The target is a PIN domain-containing protein from Actinomycetota.

Target sequence: MSVPRVVLDSGVVDLAETDQEFRWVVRDLVEGGWEAVIPTVVLAEAVTGRPTDAPVNRAVKRLGTKDTDQAMARRAGQLRSGAERAKTRRVPSGIDAIVAAHAADAGAGVVFTTDPVDLRRLLADFPQIAVERP

Starting binder sequence: HPQYFHTIPLNIVLDYLRERRIKNRRILVLLIQLLFLISQSDDTPSDEDDERIEEYLDELEDLAAEEDEDAANFIKRFRRRYNA

Predicted starting complex, target first:
């Protein structure tokens, strides 16, 4: 039985601590039995090395991170290749593809992002996974 | 009637989420949870799952009636279509 996931992309990790209503959305889903996922790779985009990293650090401390193994990385590549066939848009990033793969691995859930276009393309075959802004 | 919900297309709820920026966070959480409940029931229909979906629709309708008329209208249309 798969546990649905709430997956955070790089643009919303700090908001999980600084936006009170978004923090409560994530909390309510987790209290409902969902797994919160911050893929470790999104830190490459979210961390700046400056004091403004404090809310990112707090989110990571509270929610943890999740590494990406080889099977998951290969799945991300497959999702990215599928999205590439829609030639009217640029190819989604590898980090976005990994975020999508973590969501697809659970089979159901939600991805939170500040820019849902690419993630919706990556997850086009997964109607049970919502892609929403915070 | 709970048994109507075991064949509900996931895309109806998903399309609503995609077409609307849901500003009320409790309504957003309930819609996301409803999407998951419908996805579970697609593969293994049960009276228990249909009753849970109905409970979520009740809560959504009550909350939306006070805070988001568009969401309230969506839930009413959704229920009428799948209860008739």
């Amino acid at each position: 039985m798969s546990v649905p996931r709430v997956v955070l992309d790089s643009g919303v990790v700090d908001l999980a601590e600084t936006d009170q209503e978004f923090r409560w959305v994530v909390r309510d889903l987790v209290e409902g039995g969902w797994e919160a996922v911050i893929p470790t790779v999104v830190l490459a985009e979210a961390v700046t090395g400056r004091p403004t990293d404090a809310p990112v650090n707090r989110a990571v401390k509270r929610l943890g991170t999740k590494d990406t193994d080889q099977a998951m990385a290969r799945r991300a590549g497959q999702l990215r290749s599928g999205a590439e066939r829609a030639k009217t848009r640029r190819v989604p990033s590898g980090i976005d593809a990994i975020v999508a793969a973590h969501a697809a691995d659970a089979g159901a859930g939600v991805v939170f992002t500040t820019d849902p276009v690419d993630l919706r393309r990556l997850l086009a075959d997964f109607p049970q996974i919502a892609v929403e802004r915070p | 009637h709970p048994q109507y919900f075991h064949t509900i297309p996931l895309n109806i709820v998903l399309d609503y989420l995609r077409e609307r920026r849901i500003k009320n966070r409790r309504i957003l959480v309930l819609l996301i949870q409803l999407l998951f409940l419908i996805s579970q029931s697609d593969d293994t229909p049960s009276d228990e799952d249909d009753e849970r979906i109905e409970e979520y629709l009740d809560e959504l309708e009550d909350l939306a009636a006070e805070e988001d008329e568009d969401a309230a209208n969506f839930i009413k249309r959704f229920r009428r279509r799948y209860n008739a």

All structures and binding outcomes here are computed predictions, not measurements.

## Design 1: S39V

After S39V, the predicted affinity for the target is much lower than that of the starting design. Ser39, in the binder's second helix, only grazes the target's loop residues Ala108 and Gln128. With valine there, the complex cannot be placed reliably. A branched, nonpolar side chain may fit this edge poorly, although such slight contacts do not explain so large a loss. Ser39 stays.

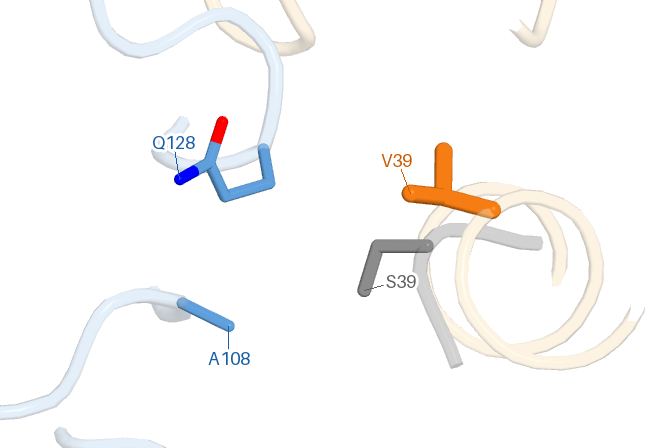
S39V laid onto the earlier design's pose near target Ala108 and Gln128, with the old side chain gray, the new one orange and target residues blue. These views use one predicted model apiece and draw its polar contacts as dashes; the discussion ignores those that don't recur across predictions.

## Design 2: L35V and F36V

Swap in L35V and F36V, and the binder ends up weaker in the prediction. Both edits shrink side chains in the second helix. Leu35 rests against target Gln128 and Ala130, whereas Val35 only brushes Pro127 and Gln128. Val36 keeps the partners of Phe36, target Pro4, Trp34 and Ala108, but offers them less surface.

Elsewhere, binder Ser39 settles against target Gln128, and binder Arg21 approaches the similarly charged target Arg133. Reduced hydrophobic packing is a plausible cause of the loss, but it cannot be assigned to either edit alone. Neither is kept.

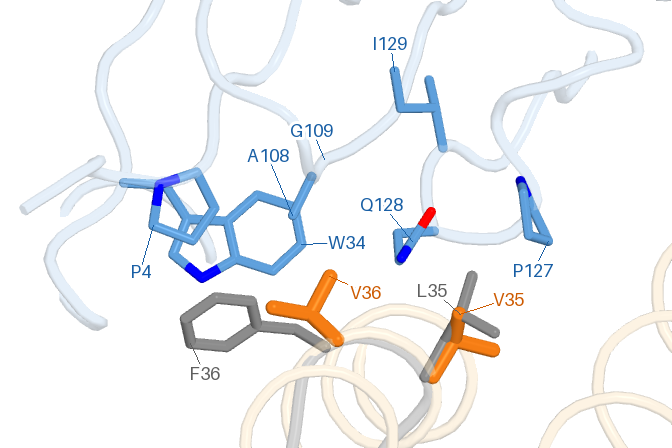
L35V and F36V beside target Pro4, Trp34, Ala108, Pro127 and Gln128.

## Design 3: Y16H

The Y16H variant is compared with the best design so far, still the starting sequence, and its predicted binding is far worse. Tyr16, in the binder's first helix, has no lasting contact with the target, yet the histidine variant has no dependable binding pose. Direct contacts cannot account for this. The tyrosine may help to support the binder's own fold, and it is retained.

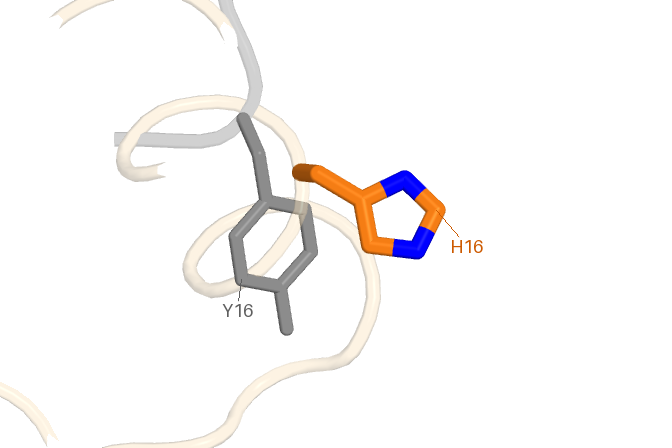
Y16H, with no target residue close enough to be drawn.

## Design 4: F36Y

Once F36Y is introduced, the binder is predicted to bind more tightly. Tyr36 lies against the same target residues as Phe36: Pro4, Trp34 and Ala108. Binder Arg25 gains packing against target Trp24, while binder Arg21 moves near the positive charge of target Arg133.

Tyrosine preserves the aromatic ring, which suits proline and tryptophan neighbors, and adds a hydroxyl that may be comfortable at the rim of this nonpolar patch. No new hydrogen bond appears, so the source of the gain is uncertain. This becomes the best design so far, and F36Y is carried forward.

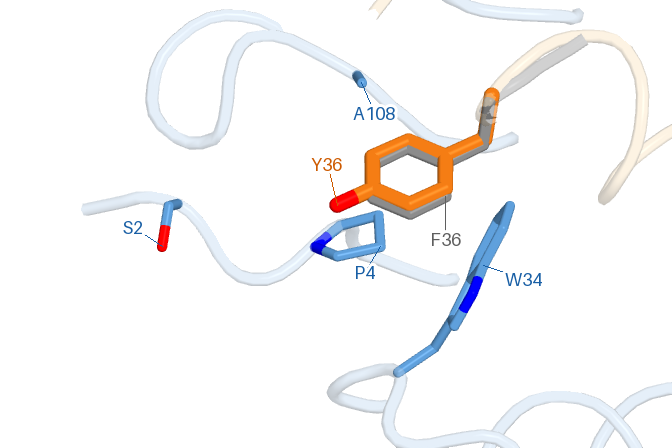
F36Y among target Ser2, Pro4, Trp34 and Ala108.

## Design 5: L17M and V29Y

After L17M and V29Y, the computed affinity is much lower. In the first helix, Leu17 lies against target Glu132, a contact that methionine does not maintain. In the second, Val29 sits against Val25, Asp28 and Leu29 of a target helix. Tyr29 gives up Asp28, reaches target Phe112 and Glu132, and forms a hydrogen bond with the latter.

The binder also shifts. Its Leu10 and Leu14 both leave target Pro127, and its Arg18 moves away from target Arg120. The large ring may displace the first helix, though the methionine could also contribute. A new hydrogen bond does not guarantee a better interface, and both edits are dropped.

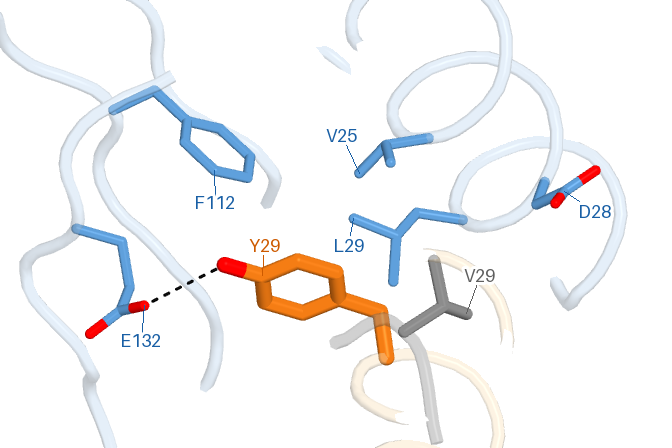
V29Y with target Val25, Asp28, Leu29, Phe112 and Glu132.

## Design 6: R18S

Swap in R18S, and the modelled binder ends up far weaker. Arg18, in the first helix, lies against target Arg120 despite their shared positive charge. Serine removes that repulsion but makes no steady contact of its own. Three other contacts also disappear: binder Leu10 with target Gln128, binder Leu14 with target Ala130, and binder Arg25 with target Trp24.

In this design, the long side chain may be needed to keep the first helix seated. The edit is not kept.

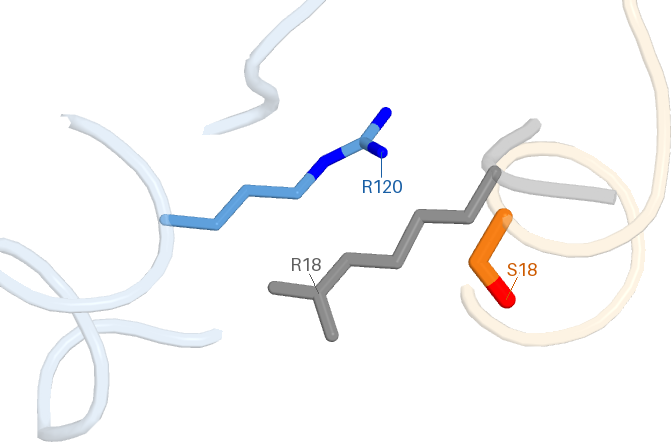
R18S opposite target Arg120.

## Design 7: N11A and V29Y

The variant with N11A and V29Y is judged, in prediction, to bind far worse than the best design so far. Asn11, in the first helix, makes only glancing contact with target Pro127, while Val29 fits against target Val25, Asp28 and Leu29. With alanine and tyrosine in their places, no reliable pose emerges.

Both designs containing Tyr29 fare badly, which suggests that there is little room for a ring here. Each includes a second edit, however, so the case is not proven. Asn11 and Val29 remain.

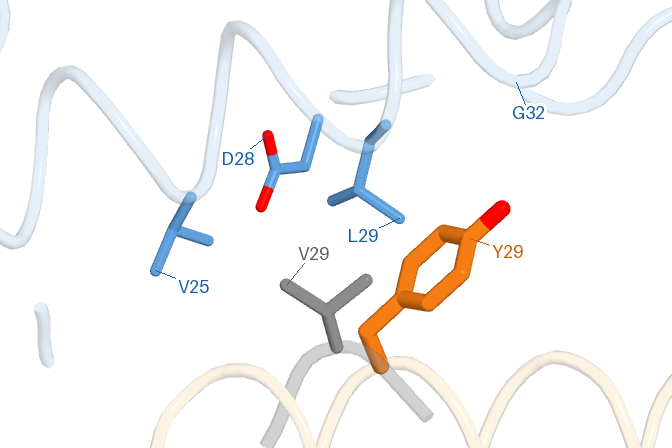
V29Y laid onto the earlier design's pose near target Val25, Asp28, Leu29 and Gly32.

## Design 8: R18Y and I32L

Once R18Y and I32L are introduced, the binder becomes tighter in the model. Tyr18 keeps the packing against target Arg120 without the charge repulsion, and it forms a hydrogen bond to the backbone of target Val131. In the second helix, Ile32 touches target Trp34 and Val110, whereas Leu32 touches target Leu29 and Val110. Binder Gln33 loses its own contact with Leu29.

A neutral ring is a reasonable partner for arginine, and leucine may fit the hydrophobic patch better than isoleucine does. Either edit, or both, could supply the gain. The pair is carried forward in the new best design so far.

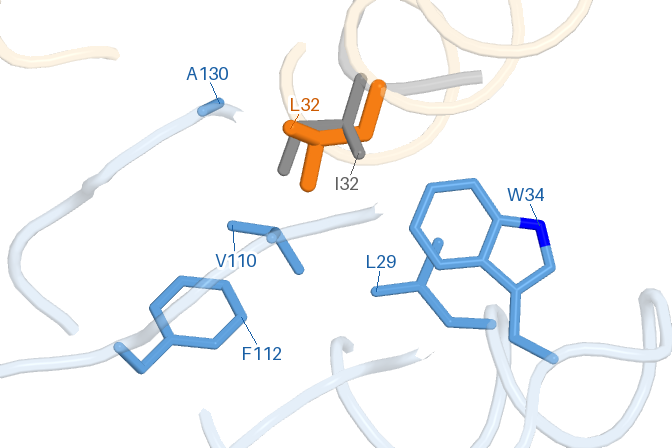
I32L among target Leu29, Trp34, Val110, Phe112 and Ala130.

## Design 9: L35F

After L35F, the affinity is predicted to be much lower. Phe35 keeps the contacts of Leu35 with target Gln128 and Ala130 and adds Ile129, so the list of contacts does not explain the loss. The rigid ring may be too bulky where the second helix meets the start of this target strand. Together with the unfavorable design containing Val35, this suggests a site suited to leucine's size and shape. Leu35 stays.

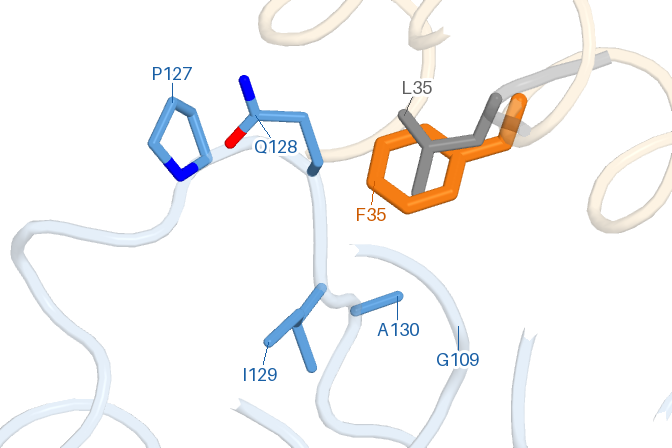
L35F beside target Gly109, Pro127, Gln128, Ile129 and Ala130.

## Design 10: L14N

Swap in L14N, and the binder ends up stronger in the prediction. Leu14, in the first helix, rests on target Pro127 and Ala130. Asn14 still touches Pro127, and it forms hydrogen bonds with target Arg120 and with the backbone of Pro127 and Ile129. Next to it, binder Asp15 gains a salt bridge with Arg120. Binder Tyr18 gains packing on target Pro116 but loses its hydrogen bond to Val131.

An amide can both donate and accept hydrogen bonds, so asparagine can satisfy exposed backbone groups that leucine can only cover. This polar network probably accounts for the gain. L14N joins the best design so far.

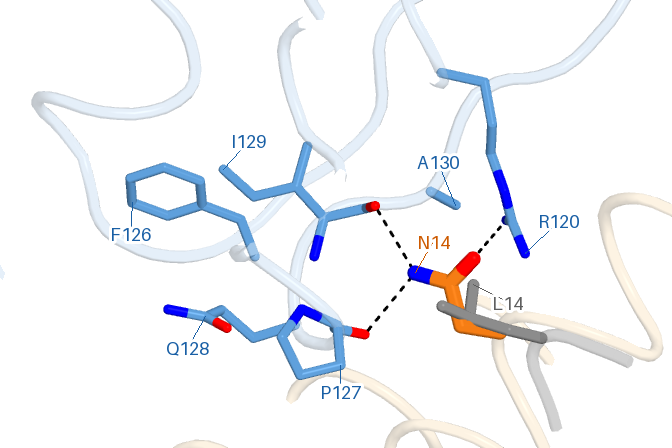
L14N with target Arg120 and the stretch from Phe126 to Ala130.

## Design 11: Y18S

The Y18S variant is set against the best design so far, and its computed binding is about equivalent. Tyr18 covers target Pro116 and Arg120, while Ser18 touches only Arg120. Binder Asn14 and Asp15 lose their hydrogen bond and salt bridge to Arg120, and binder Arg25 moves away from the like charge of target Arg27.

Serine at this position was very costly in Design 6. Asn14 and Leu32, both added since, may hold the binder well enough that position 18 matters less. The effect of a residue evidently depends on the rest of the sequence. With no gain from the edit, Tyr18 is retained.

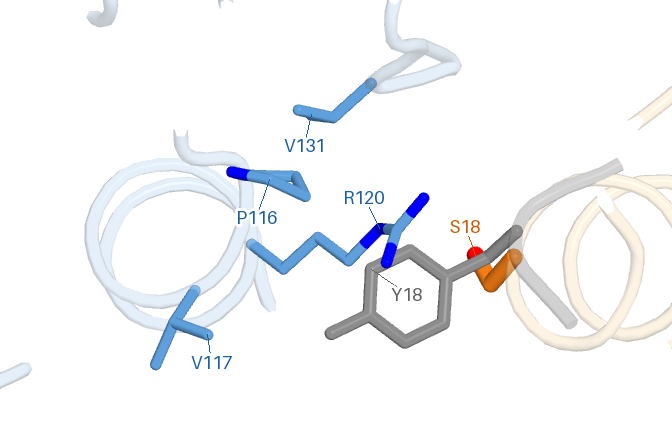
Y18S near target Pro116, Val117, Arg120 and Val131.

## Design 12: L32P

Once L32P is introduced, the binder is expected to be far weaker. Leu32 fills the hydrophobic patch formed by target Leu29, Trp34 and Val110, and the proline variant has no credible pose. Proline lacks both leucine's reach and the backbone NH needed for helical hydrogen bonding. It probably distorts the second helix as well as emptying the patch. The edit is discarded.

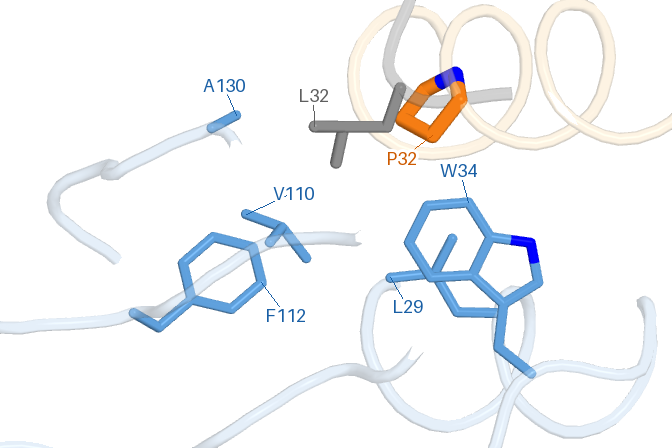
L32P beside target Leu29, Trp34, Val110, Phe112 and Ala130.

## Design 13: Y18F

After Y18F, the predicted affinity is about the same. Phe18 lies against target Pro116 and Arg120 just as Tyr18 does, and binder Arg25 is no longer close to target Arg27. The tyrosine hydroxyl appears dispensable, consistent with its having no hydrogen bond to the target in the best design so far. That design keeps Tyr18.

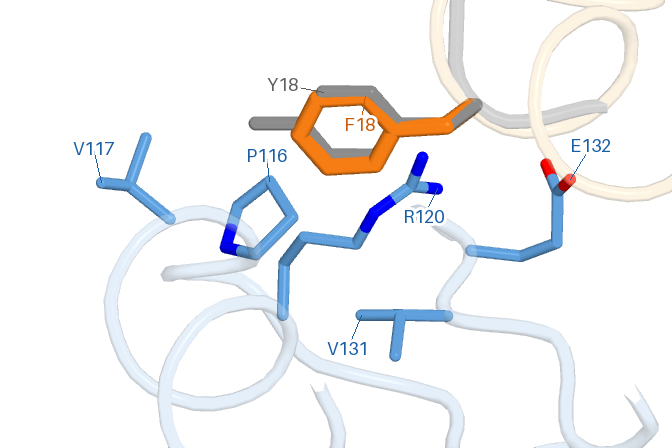
Y18F with target Pro116, Val117, Arg120, Val131 and Glu132.

## Design 14: D15Y

Swap in D15Y, and the binder ends up weaker in the model. Asp15, in the first helix, forms a salt bridge with target Arg120. Tyr15 has no stable target contact, and binder Asn14 also loses its hydrogen bond to Arg120.

A carboxylate complements arginine and may hold it in place for the asparagine. The same two bonds vanish with Y18S at no clear cost, however, so their loss may not be the whole explanation. Asp15 stays.

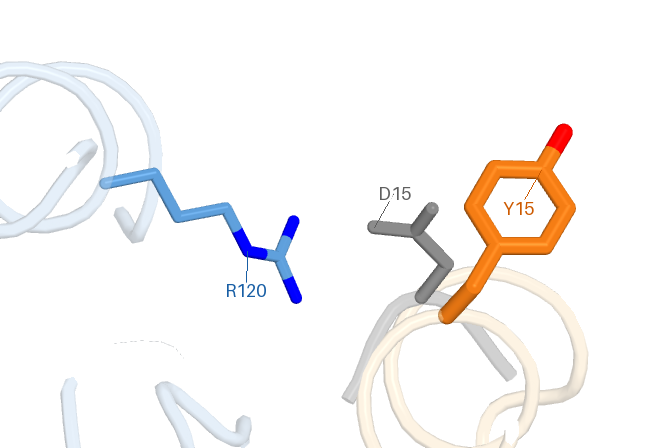
D15Y opposite target Arg120.

## Design 15: L10Q

The L10Q variant is predicted to bind about as well as the best design so far. Leu10, in the first helix, touches target Pro127 and Gln128, and Gln10 keeps only the proline contact. The position seems peripheral enough to accept a polar side chain of similar size. The edit brings no advantage and is not carried forward.

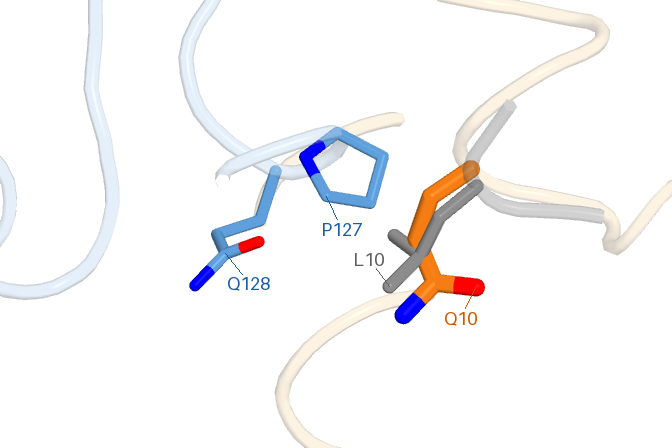
L10Q beside target Pro127 and Gln128.

## Design 16: R25E and V29A

Once R25E and V29A are introduced, the binder becomes far weaker in the prediction. Binder Arg25 lies along target Trp24 and Val25 and forms a salt bridge with target Asp28, although it is also near the positive Arg27. Binder Val29 touches target Val25 and Asp28. The variant cannot be positioned with confidence.

Glutamate would turn the attraction to Asp28 into repulsion, and alanine would reduce packing on the same target helix. Their separate effects are unknown, and neither is kept.

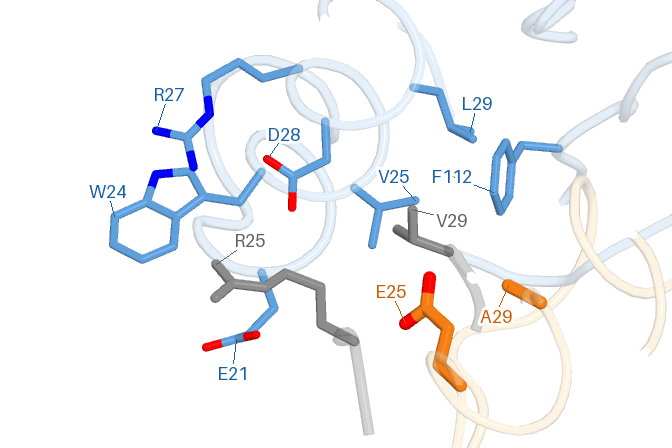
R25E and V29A laid onto the earlier design's pose near target Glu21, Trp24, Val25, Arg27, Asp28 and Leu29.

## The final design

The best design overall is Design 10, which carries L14N, R18Y, I32L and F36Y. It is predicted to bind far better than the starting design, and its modelled interface is confident.

Final binder sequence: HPQYFHTIPLNIVNDYLYERRIKNRRILVLLLQLLYLISQSDDTPSDEDDERIEEYLDELEDLAAEEDEDAANFIKRFRRRYNA

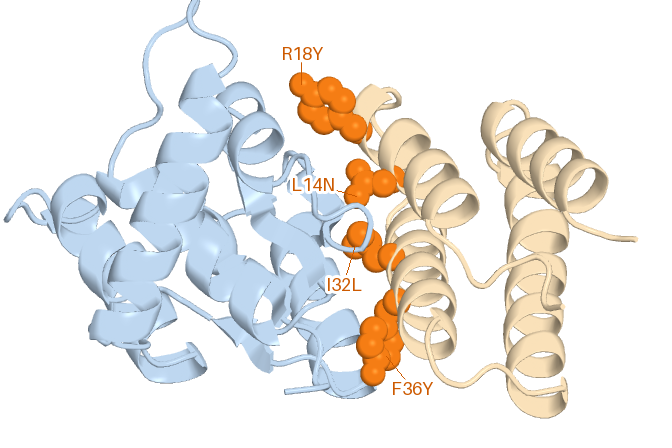
The whole final complex, with the target pale blue, the binder pale orange and the side chains that differ from the start as orange spheres.

## What the target wants

The predictions favor a binder with a well-fitted hydrophobic face on its second helix. Leucine at position 32 covers target Leu29, Trp34 and Val110, and leucine at 35 covers target Gln128 and Ala130. At 36, tyrosine is preferred to phenylalanine against target Pro4, Trp34 and Ala108. Binder Arg25 and Val29 supply a positive charge and a compact nonpolar group near target Asp28 and Val25, though neither is tested alone. Binder Leu17, Arg21 and Leu28 complete the interface around target Glu132 to Pro134.

On the first helix, the predictions favor polar complementarity: asparagine at 14 for the target backbone at Pro127 and Ile129, and aspartate at 15 for target Arg120. With the rest of the final design in place, position 18 accepts tyrosine, phenylalanine or serine, and position 10 accepts leucine or glutamine.

The predictions argue against proline at 32, phenylalanine at 35 and tyrosine at 15. From paired edits only, they also discourage tyrosine at 29, valines at 35 and 36, and glutamate at 25 with alanine at 29. They favor keeping binder Tyr16 and Ser39 as well, since replacing either proves costly despite little or no contact with the target.